# Editing a nanobody against tagatose-bisphosphate aldolase

The starting design is a 114-residue nanobody (VHH) set against a protein from Bacillota annotated as tagatose-bisphosphate aldolase. All structures and binding outcomes here are computed predictions, with no experimental affinity data behind them.

Target: MKRENDGERTMWKWFRKKRITDGEIELILSGTSKDPDPEGWGNTFLYDILELKTGKIIGRCDLRLGNTKTLYIGGNIGYTVYVPYRGKHTAAKACKLLFDVARGFGVKQLIITCNPDNLASYRTCELAGCTLKEIVPVPLDHELYLQGDRYKAIFIKNLVESTD

Starting design: QVQLVESGGGLVQVGGSLRLSCVVSGSVSSLGWMGWYRQAPGKRREMVADIFILGNAFYAGSVKGRFTISRDNAKKTSYLQMNNVKPEDTGVYYCRLSGDGDYWGQGTQVTVSS

Folding the sequences together gives this model.
């Protein structure tokens, strides 16, 4: 299934070319990356968040595939909605779209993290349907500790994969 | 008013090295992602490297192992170390800040000559 020729397409190639949209926003692939460290950030897909009504880029998000200690603190998903466009649950909508992308890779579970006092991100995780697992201290040698972060809320999203 | 100023571009010989810097001036509430993009003549702009506030870095396959992105959050600066440059690396390099908004620099020319 990974070979290509003129008359065949792989499932992952079709999956990667699908429009990722809920009719209000669309995720536009802007880059990919592979972390060579097997305990690092894994394979990452970087997206711009396009607002379909206006044609404007209103934020960014990313999906990091892997199950490492680095990802437990940093999460499988990152997102930012730019300040002028906040207040419309866009981050939660982007997360739900990324859950579908992850299901297409056969992923069974994702981790999303935020500082517990970041109420907007905490709310985003709840609206996306994630379940709080625990709140853990940020390791002393982590960049975020040096920047003043002391705890991360670890949210779990179980991707109950049904055979299509 | 947020401005991004690139520096360090110029002419470099094939196989050589160059270091780009991008300084963010003005008030931003979040430094989020700081990235480098490039546009070669006749091509679309493409991501070269991107680094999240947590320090995790992401690279295009064409530059992995040769380029290194880093950031200094206290100075609101990102750096792109370009090693073992190739003719294909020629183009205008733009820094990008995706924090409390989406900001782009004016670009700095990098030309790789034989």
């Amino acid at each position: 299934m990974k070979r290509e020729n003129d008359g065949e397409r792989t499932m992952w190639k079709w999956f990667r070319k699908k429009r990722i949209t809920d009719g209000e926003i669309e995720l536009i692939l802007s880059g990919t990356s592979k972390d060579p460290d097997p305990e690092g950030w894994g394979n990452t897909f970087l997206y711009d968040i396009l607002e379909l009504k206006t044609g404007k880029i209103i934020g960014r998000c990313d999906l990091r595939l892997g199950n490492t200690k680095t990802l437990y603190i940093g999460g499988n998903i990152g997102y930012t909605v730019y300040v002028p466009y906040r207040g419309k649950h866009t981050a939660a909508k982007a997360c739900k779209l990324l859950f579908d992308v992850a299901r297409g890779f056969g992923v069974k579970q994702l981790i999303i993290t935020c500082n517990p006092d970041n109420l907007a991100s905490y709310r985003t995780c709840e609206l996306a349907g994630c379940t709080l697992k625990e709140i853990v201290p940020v390791p002393l040698d982590h960049e975020l500790y040096l920047q003043g972060d002391r705890y991360k809320a670890i949210f779990i999203k179980n991707l109950v994969e049904s055979t299509d | 008013q947020v401005q991004l100023v690139e520096s360090g571009g110029g002419l470099v010989q094939v196989g050589g090295s160059l270091r780009l810097s991008c300084v963010v001036s003005g008030s931003v509430s979040s430094l989020g992602w700081m990235g480098w993009y490039r546009q070669a003549p006749g091509k679309r702009r493409e991501m070269v490297a991107d680094i999240f506030i947590l320090g995790n870095a992401f690279y295009a396959g064409s530059v992995k192992g040769r380029f290194t992105i880093s950031r200094d959050n206290a100075k609101k600066t990102s750096y792109l170390q370009m090693n073992n440059v190739k003719p294909e690396d020629t183009g205008v390099y733009y820094c990008r800040l995706s924090g409390d908004g989406d900001y782009w620099g004016q670009g700095t020319q990098v030309t790789v000559s034989s």

Numbering is sequential along each chain, with no antibody scheme applied. The binder lies across the target's strands. Its CDR1 residue Trp33 rests on target Arg60 and Thr80. From CDR2, Asp50 forms a salt bridge with target Arg60, Leu54 and Asn56 meet target Trp41, and Phe58 covers target Ser33, Thr44 and Leu46. From CDR3, Arg96 pairs with target Asp48, while Ser98 and Asp102 lean on target Tyr82.

Each step edits the baseline, meaning the best design so far, and is compared with it.

## Step 1: D100N

The predicted effect of D100N is strongly negative. In CDR3, Asp100 makes a backbone-to-backbone hydrogen bond with target Val83, whereas the variant cannot be placed reliably. Asparagine could offer the same backbone, so the lost charge may matter, though the contacts do not show why.

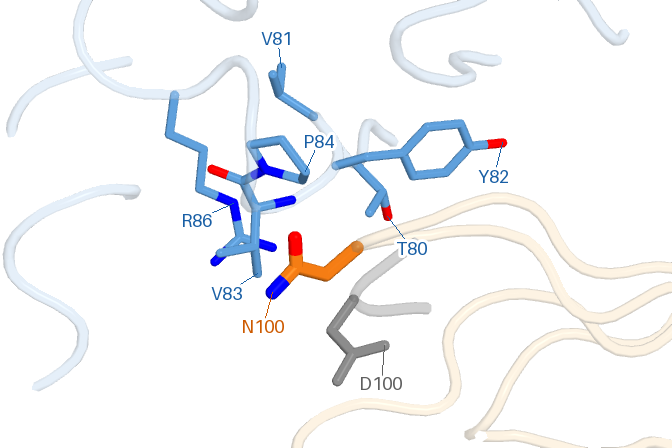
D100N laid onto the earlier pose near target Tyr82, Val83 and Arg86, with the old side chain gray, the new one orange and target residues blue. In every panel, a dashed line is a polar contact in that particular model; some don't hold up in repeat predictions, and the text doesn't count them.

## Step 2: G101N

For G101N, the predicted effect is negative. This CDR3 glycine only grazes target Tyr82, yet asparagine leaves the binding mode uncertain. The loop may need glycine's flexibility or small size.

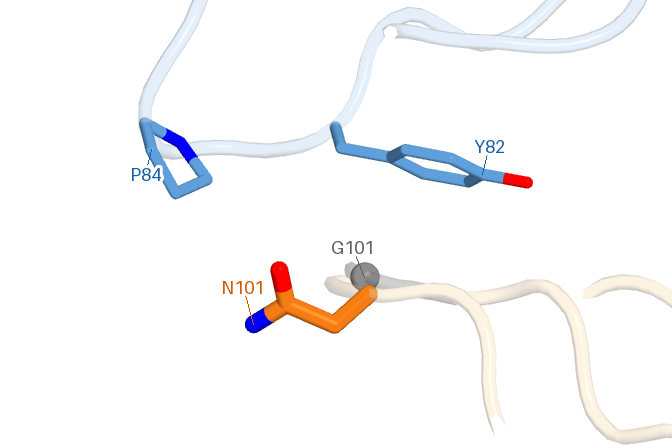
G101N beside target Tyr82 and Pro84.

## Step 3: W33I

W33I has a negative predicted effect. The binder's indole lies against target Arg60 and Thr80, and with isoleucine no dependable pose emerges. A short, branched side chain probably cannot replace that broad, flat surface.

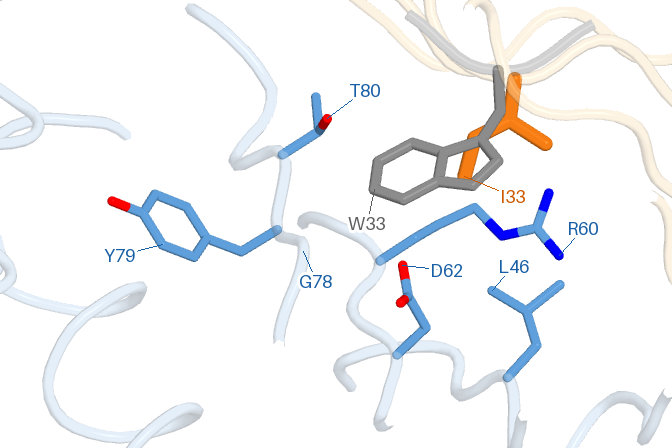
W33I with target Leu46, Arg60 and Thr80.

## Step 4: F58Y

The predicted effect of F58Y is neutral. The binder's ring stays on target Ser33 and Thr44 but leaves Leu46. Binder Trp33 picks up target Leu46 and Asp62, and the backbone of binder Ile53 hydrogen-bonds to target Gln147. These exchanges bring no clear gain, so the baseline keeps phenylalanine.

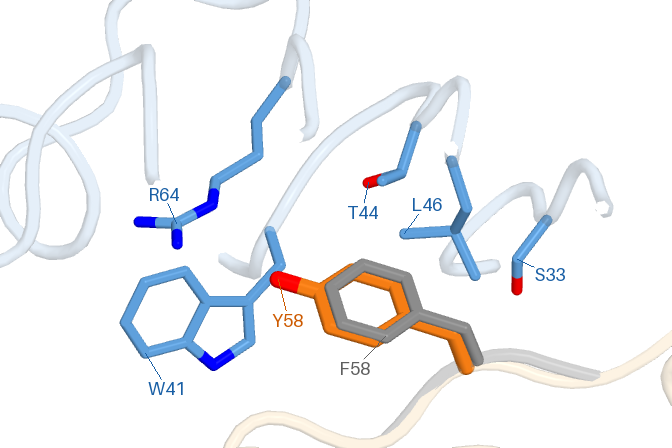
F58Y with target Ser33, Thr44 and Leu46.

## Step 5: W33Q

With W33Q, the predicted effect is negative. The tryptophan's contacts with target Arg60 and Thr80 give way to an unresolved pose. Glutamine can hydrogen-bond but, like isoleucine, lacks the large ring that this site seems to favor.

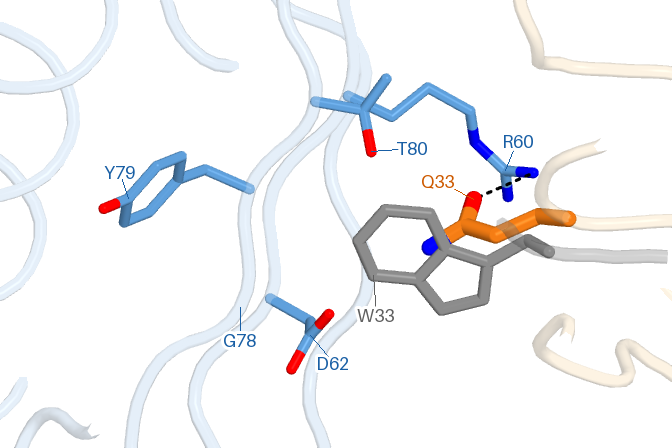
W33Q near target Arg60, Asp62 and Thr80.

## Step 6: G55S

G55S has a strongly positive predicted effect and enters the baseline. The CDR2 glycine has no lasting target contact, while serine brushes Glu143, Leu144 and Gln147 on a target helix. Binder Trp33 gains target Leu46, and binder Leu54 loses target Leu144. Such light contacts hardly explain the gain; serine may steady the loop.

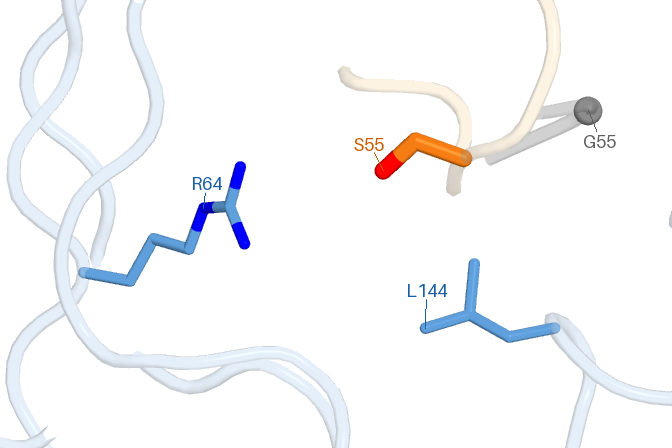
G55S near target Arg64 and Leu144, with the old binder laid onto the new pose.

## Step 7: W33L

The predicted effect of W33L is strongly negative. Binder Trp33 now spans target Leu46 and Arg60, and the leucine variant finds no trustworthy placement. Together with the isoleucine result, this suggests that hydrophobicity alone is insufficient here.

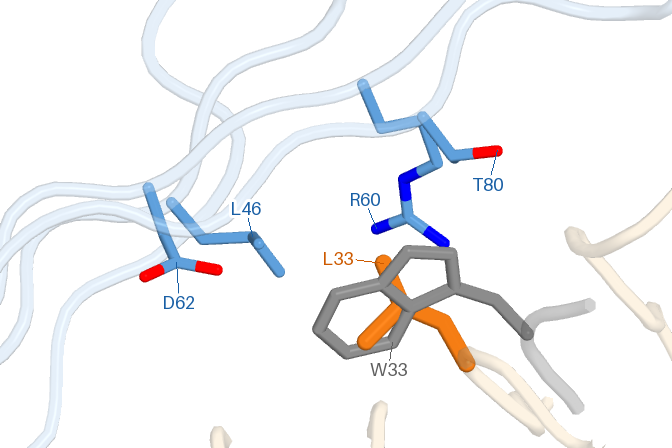
W33L among target Leu46, Arg60, Asp62 and Thr80.

## Step 8: F52R

F52R gives a positive predicted effect and is carried forward. In CDR2, phenylalanine skims target Thr80; arginine also reaches Tyr79 and Gln147, just as lightly. Binder Ile53 settles against target Trp41 and Glu143, and binder Asp50 against target Leu46, while contacts with target Gly31, Ser33 and Gln147 lapse elsewhere. The benefit may come from this resettling of CDR2.

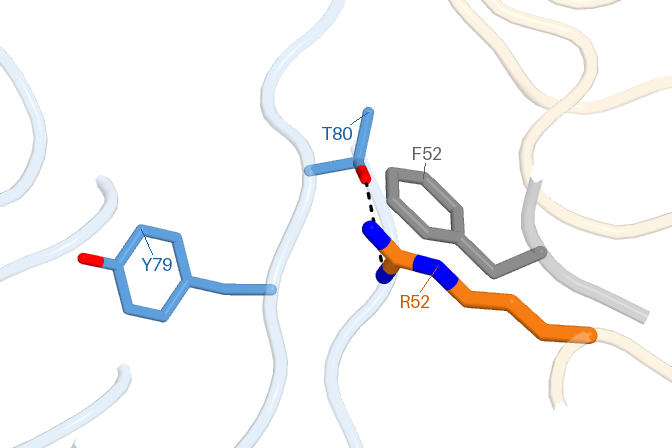
F52R beside target Tyr79 and Thr80.

## Step 9: N56L/F58Y

For N56L/F58Y, the predicted effect is positive, and both edits join the baseline. Binder Leu56 gives up asparagine's hydrogen bonds to target Ser33 and Thr44 but lies against Trp41, Thr44 and Arg64. Binder Tyr58 leaves target Gly31 and Ser33, keeps Thr32, Thr44, Phe45 and Leu46, and hydrogen-bonds to Asp62.

Leucine plausibly suits the neighboring indole, and the tyrosine hydroxyl suits a carboxylate. F58Y alone is neutral on an earlier baseline and N56L is untested alone, so the credit belongs to the pair.

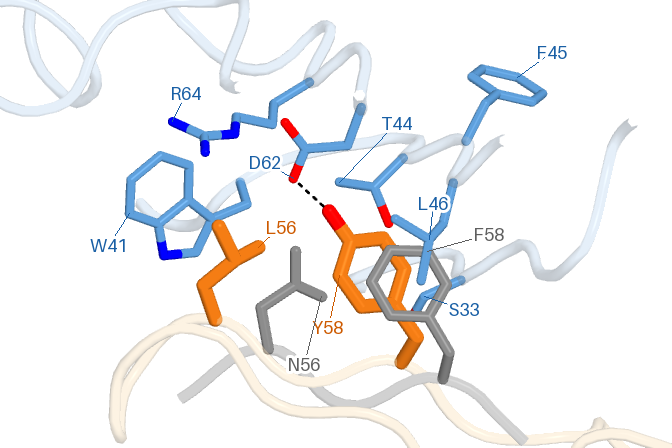
N56L/F58Y with target Trp41, Thr44, Leu46, Asp62 and Arg64.

## Step 10: D50I

The predicted effect is negative for D50I. Isoleucine retains the contact with target Leu46 but cannot form the salt bridge with Arg60. Binder Trp33 also loses target Leu46, Asp62 and Tyr79. New hydrogen bonds, from binder Ser98 to target Arg60 and binder Lys64 to target Thr32, apparently do not compensate.

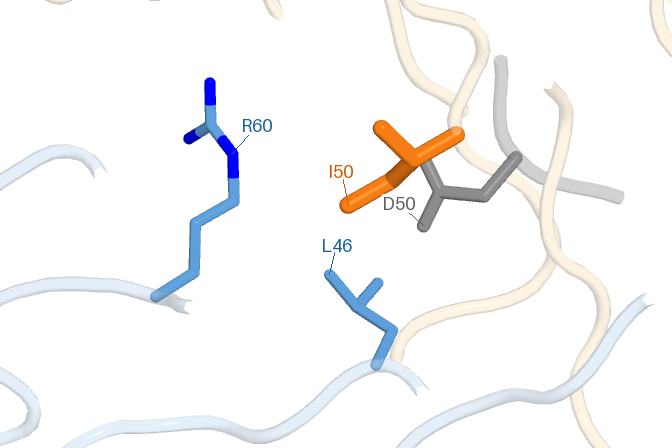
D50I next to target Leu46 and Arg60.

## Step 11: D102A

D102A has a strongly negative predicted effect. Alanine keeps this CDR3 position's contact with target Tyr82 and adds Ile57, but the binder shifts, and its Trp33 loses target Asp62, Tyr79 and Thr80. The carboxylate may help hold the pose, although it has no evident charged partner.

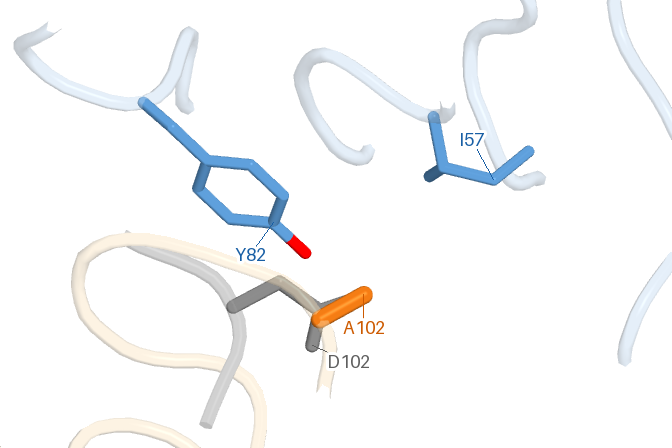
D102A with target Ile57 and Tyr82.

## Step 12: D102Y

For D102Y, too, the predicted effect is strongly negative. Tyrosine likewise adds target Ile57 to Tyr82, and binder Ile53 and Asn73 gain target Gln147. However, binder Trp33 loses target Tyr79 and Thr80, and binder Ser55 loses a hydrogen bond to target Trp41. Small and large neutral replacements both fare poorly, which points toward charge.

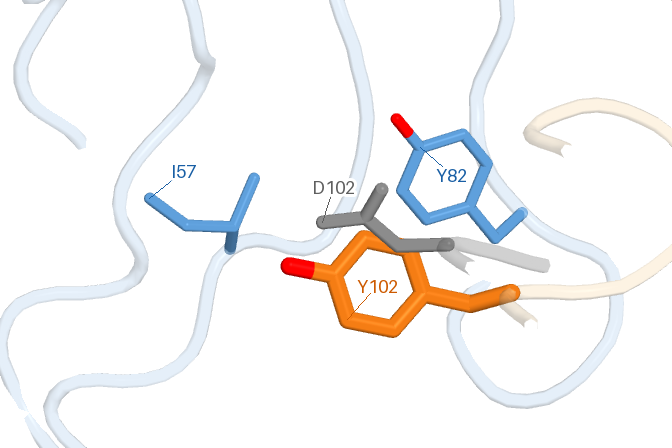
D102Y with target Ile57 and Tyr82.

## Step 13: L56F/Y58Q

The predicted effect of L56F/Y58Q is negative. Binder Phe56 keeps target Trp41 and Thr44, trading Arg64 for Asp35. Binder Gln58 meets only target Ser33 and Thr44, giving up the tyrosine's wide coverage and its hydrogen bond to Asp62. Binder Ser55 also loses its backbone hydrogen bond to target Trp41. Losing the tyrosine is a plausible cause, but the edits cannot be separated.

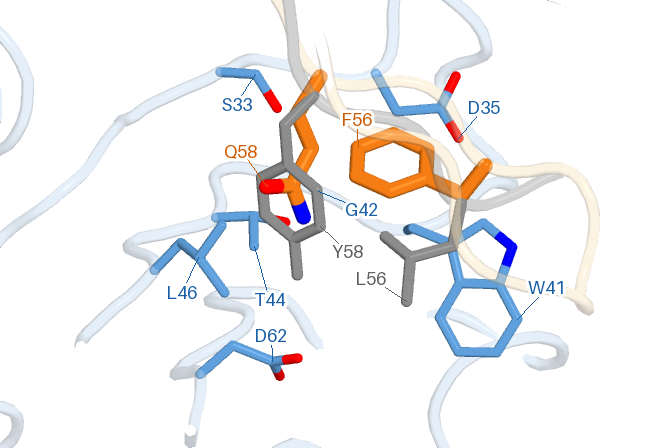
L56F/Y58Q with target Ser33, Asp35, Trp41, Thr44 and Asp62.

## Step 14: R96G

R96G brings a strongly negative predicted effect. Binder Arg96 forms a salt bridge with target Asp48 and lies against Arg60 despite their like charges. Glycine holds neither, the pose moves, and binder Ser55 loses its hydrogen bonds to target Trp41. The arginine seems to anchor the binder well enough to outweigh any repulsion.

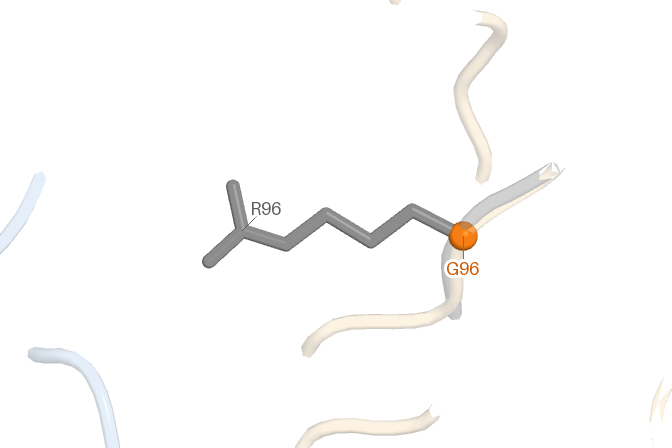
R96G, with the old binder laid onto the new pose and no target residue close enough to draw.

## Step 15: D102E

With D102E, the predicted effect is positive, and the baseline takes the edit. Glutamate rests on target Tyr82 just as aspartate does, so the contacts leave the gain unexplained. Unlike alanine and tyrosine it preserves the negative charge, which its longer side chain may position better.

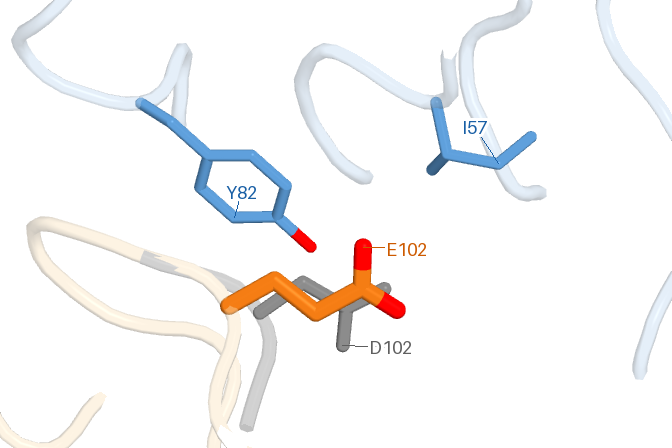
D102E with target Ile57 and Tyr82.

## Step 16: L54D

The predicted effect of L54D is strongly negative. Binder Leu54 lies against target Glu143 and hydrogen-bonds to it through the backbone; aspartate merely brushes Gln147. The pose shifts, and binder Trp33 loses target Asp62, Gly78 and Tyr79. Repulsion from Glu143 and lost nonpolar contact are both plausible causes.

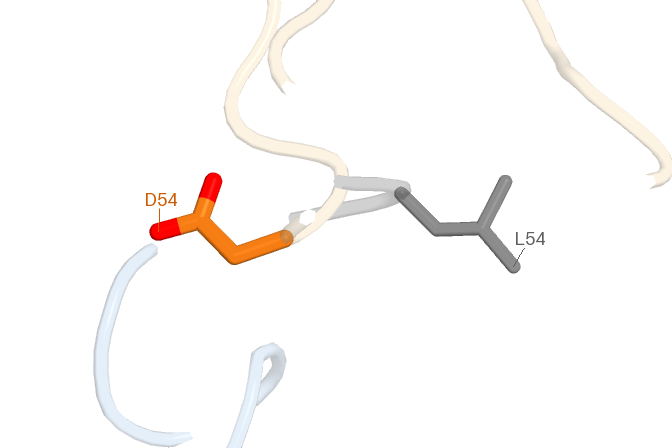
L54D, with the old binder laid onto the new pose and no target residue close enough to draw.

## The final design

The best design is the baseline from step 15, carrying F52R/G55S/N56L/F58Y/D102E. It is predicted to bind far better than the start, with a confidently modelled interface.

Final design: QVQLVESGGGLVQVGGSLRLSCVVSGSVSSLGWMGWYRQAPGKRREMVADIRILSLAYYAGSVKGRFTISRDNAKKTSYLQMNNVKPEDTGVYYCRLSGDGEYWGQGTQVTVSS

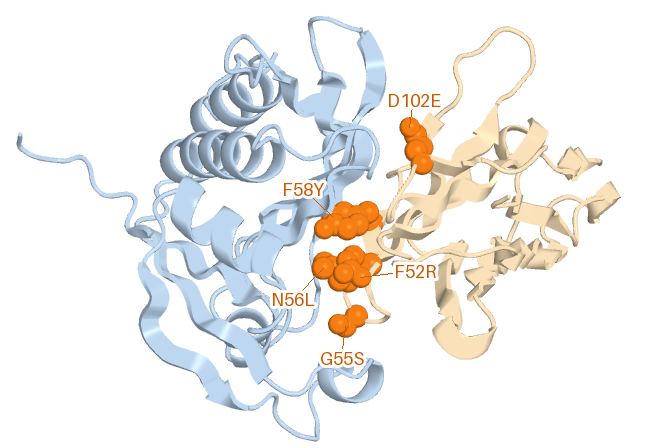
The final complex, with the target pale blue, the binder pale orange and side chains that differ from the start as orange spheres.

## What this target wants from a binder

On the target's strands, the predictions favor tryptophan at binder position 33, spread over target Leu46, Arg60 to Asp62, and Gly78 to Thr80. They also favor complementary charges nearby: binder Asp50 for target Arg60, and binder Arg96 for target Asp48.

In CDR2, they favor arginine at 52, leucine at 54 against target Glu143, and a small polar serine at 55, which in the final model hydrogen-bonds to target Trp41 and Glu143. Binder Leu56 and Tyr58 are favored together, supplying nonpolar contact with target Trp41 and a hydroxyl for target Asp62. Beside target Tyr82 and Val83, the preferred CDR3 residues are Asp100, Gly101 and an acid at 102, ideally glutamate.

The predictions argue against a smaller, nonaromatic residue at binder position 33, neutralizing 50, 96, 100 or 102, enlarging 101 to asparagine, pairing Phe56 with Gln58, or putting an acid at 54.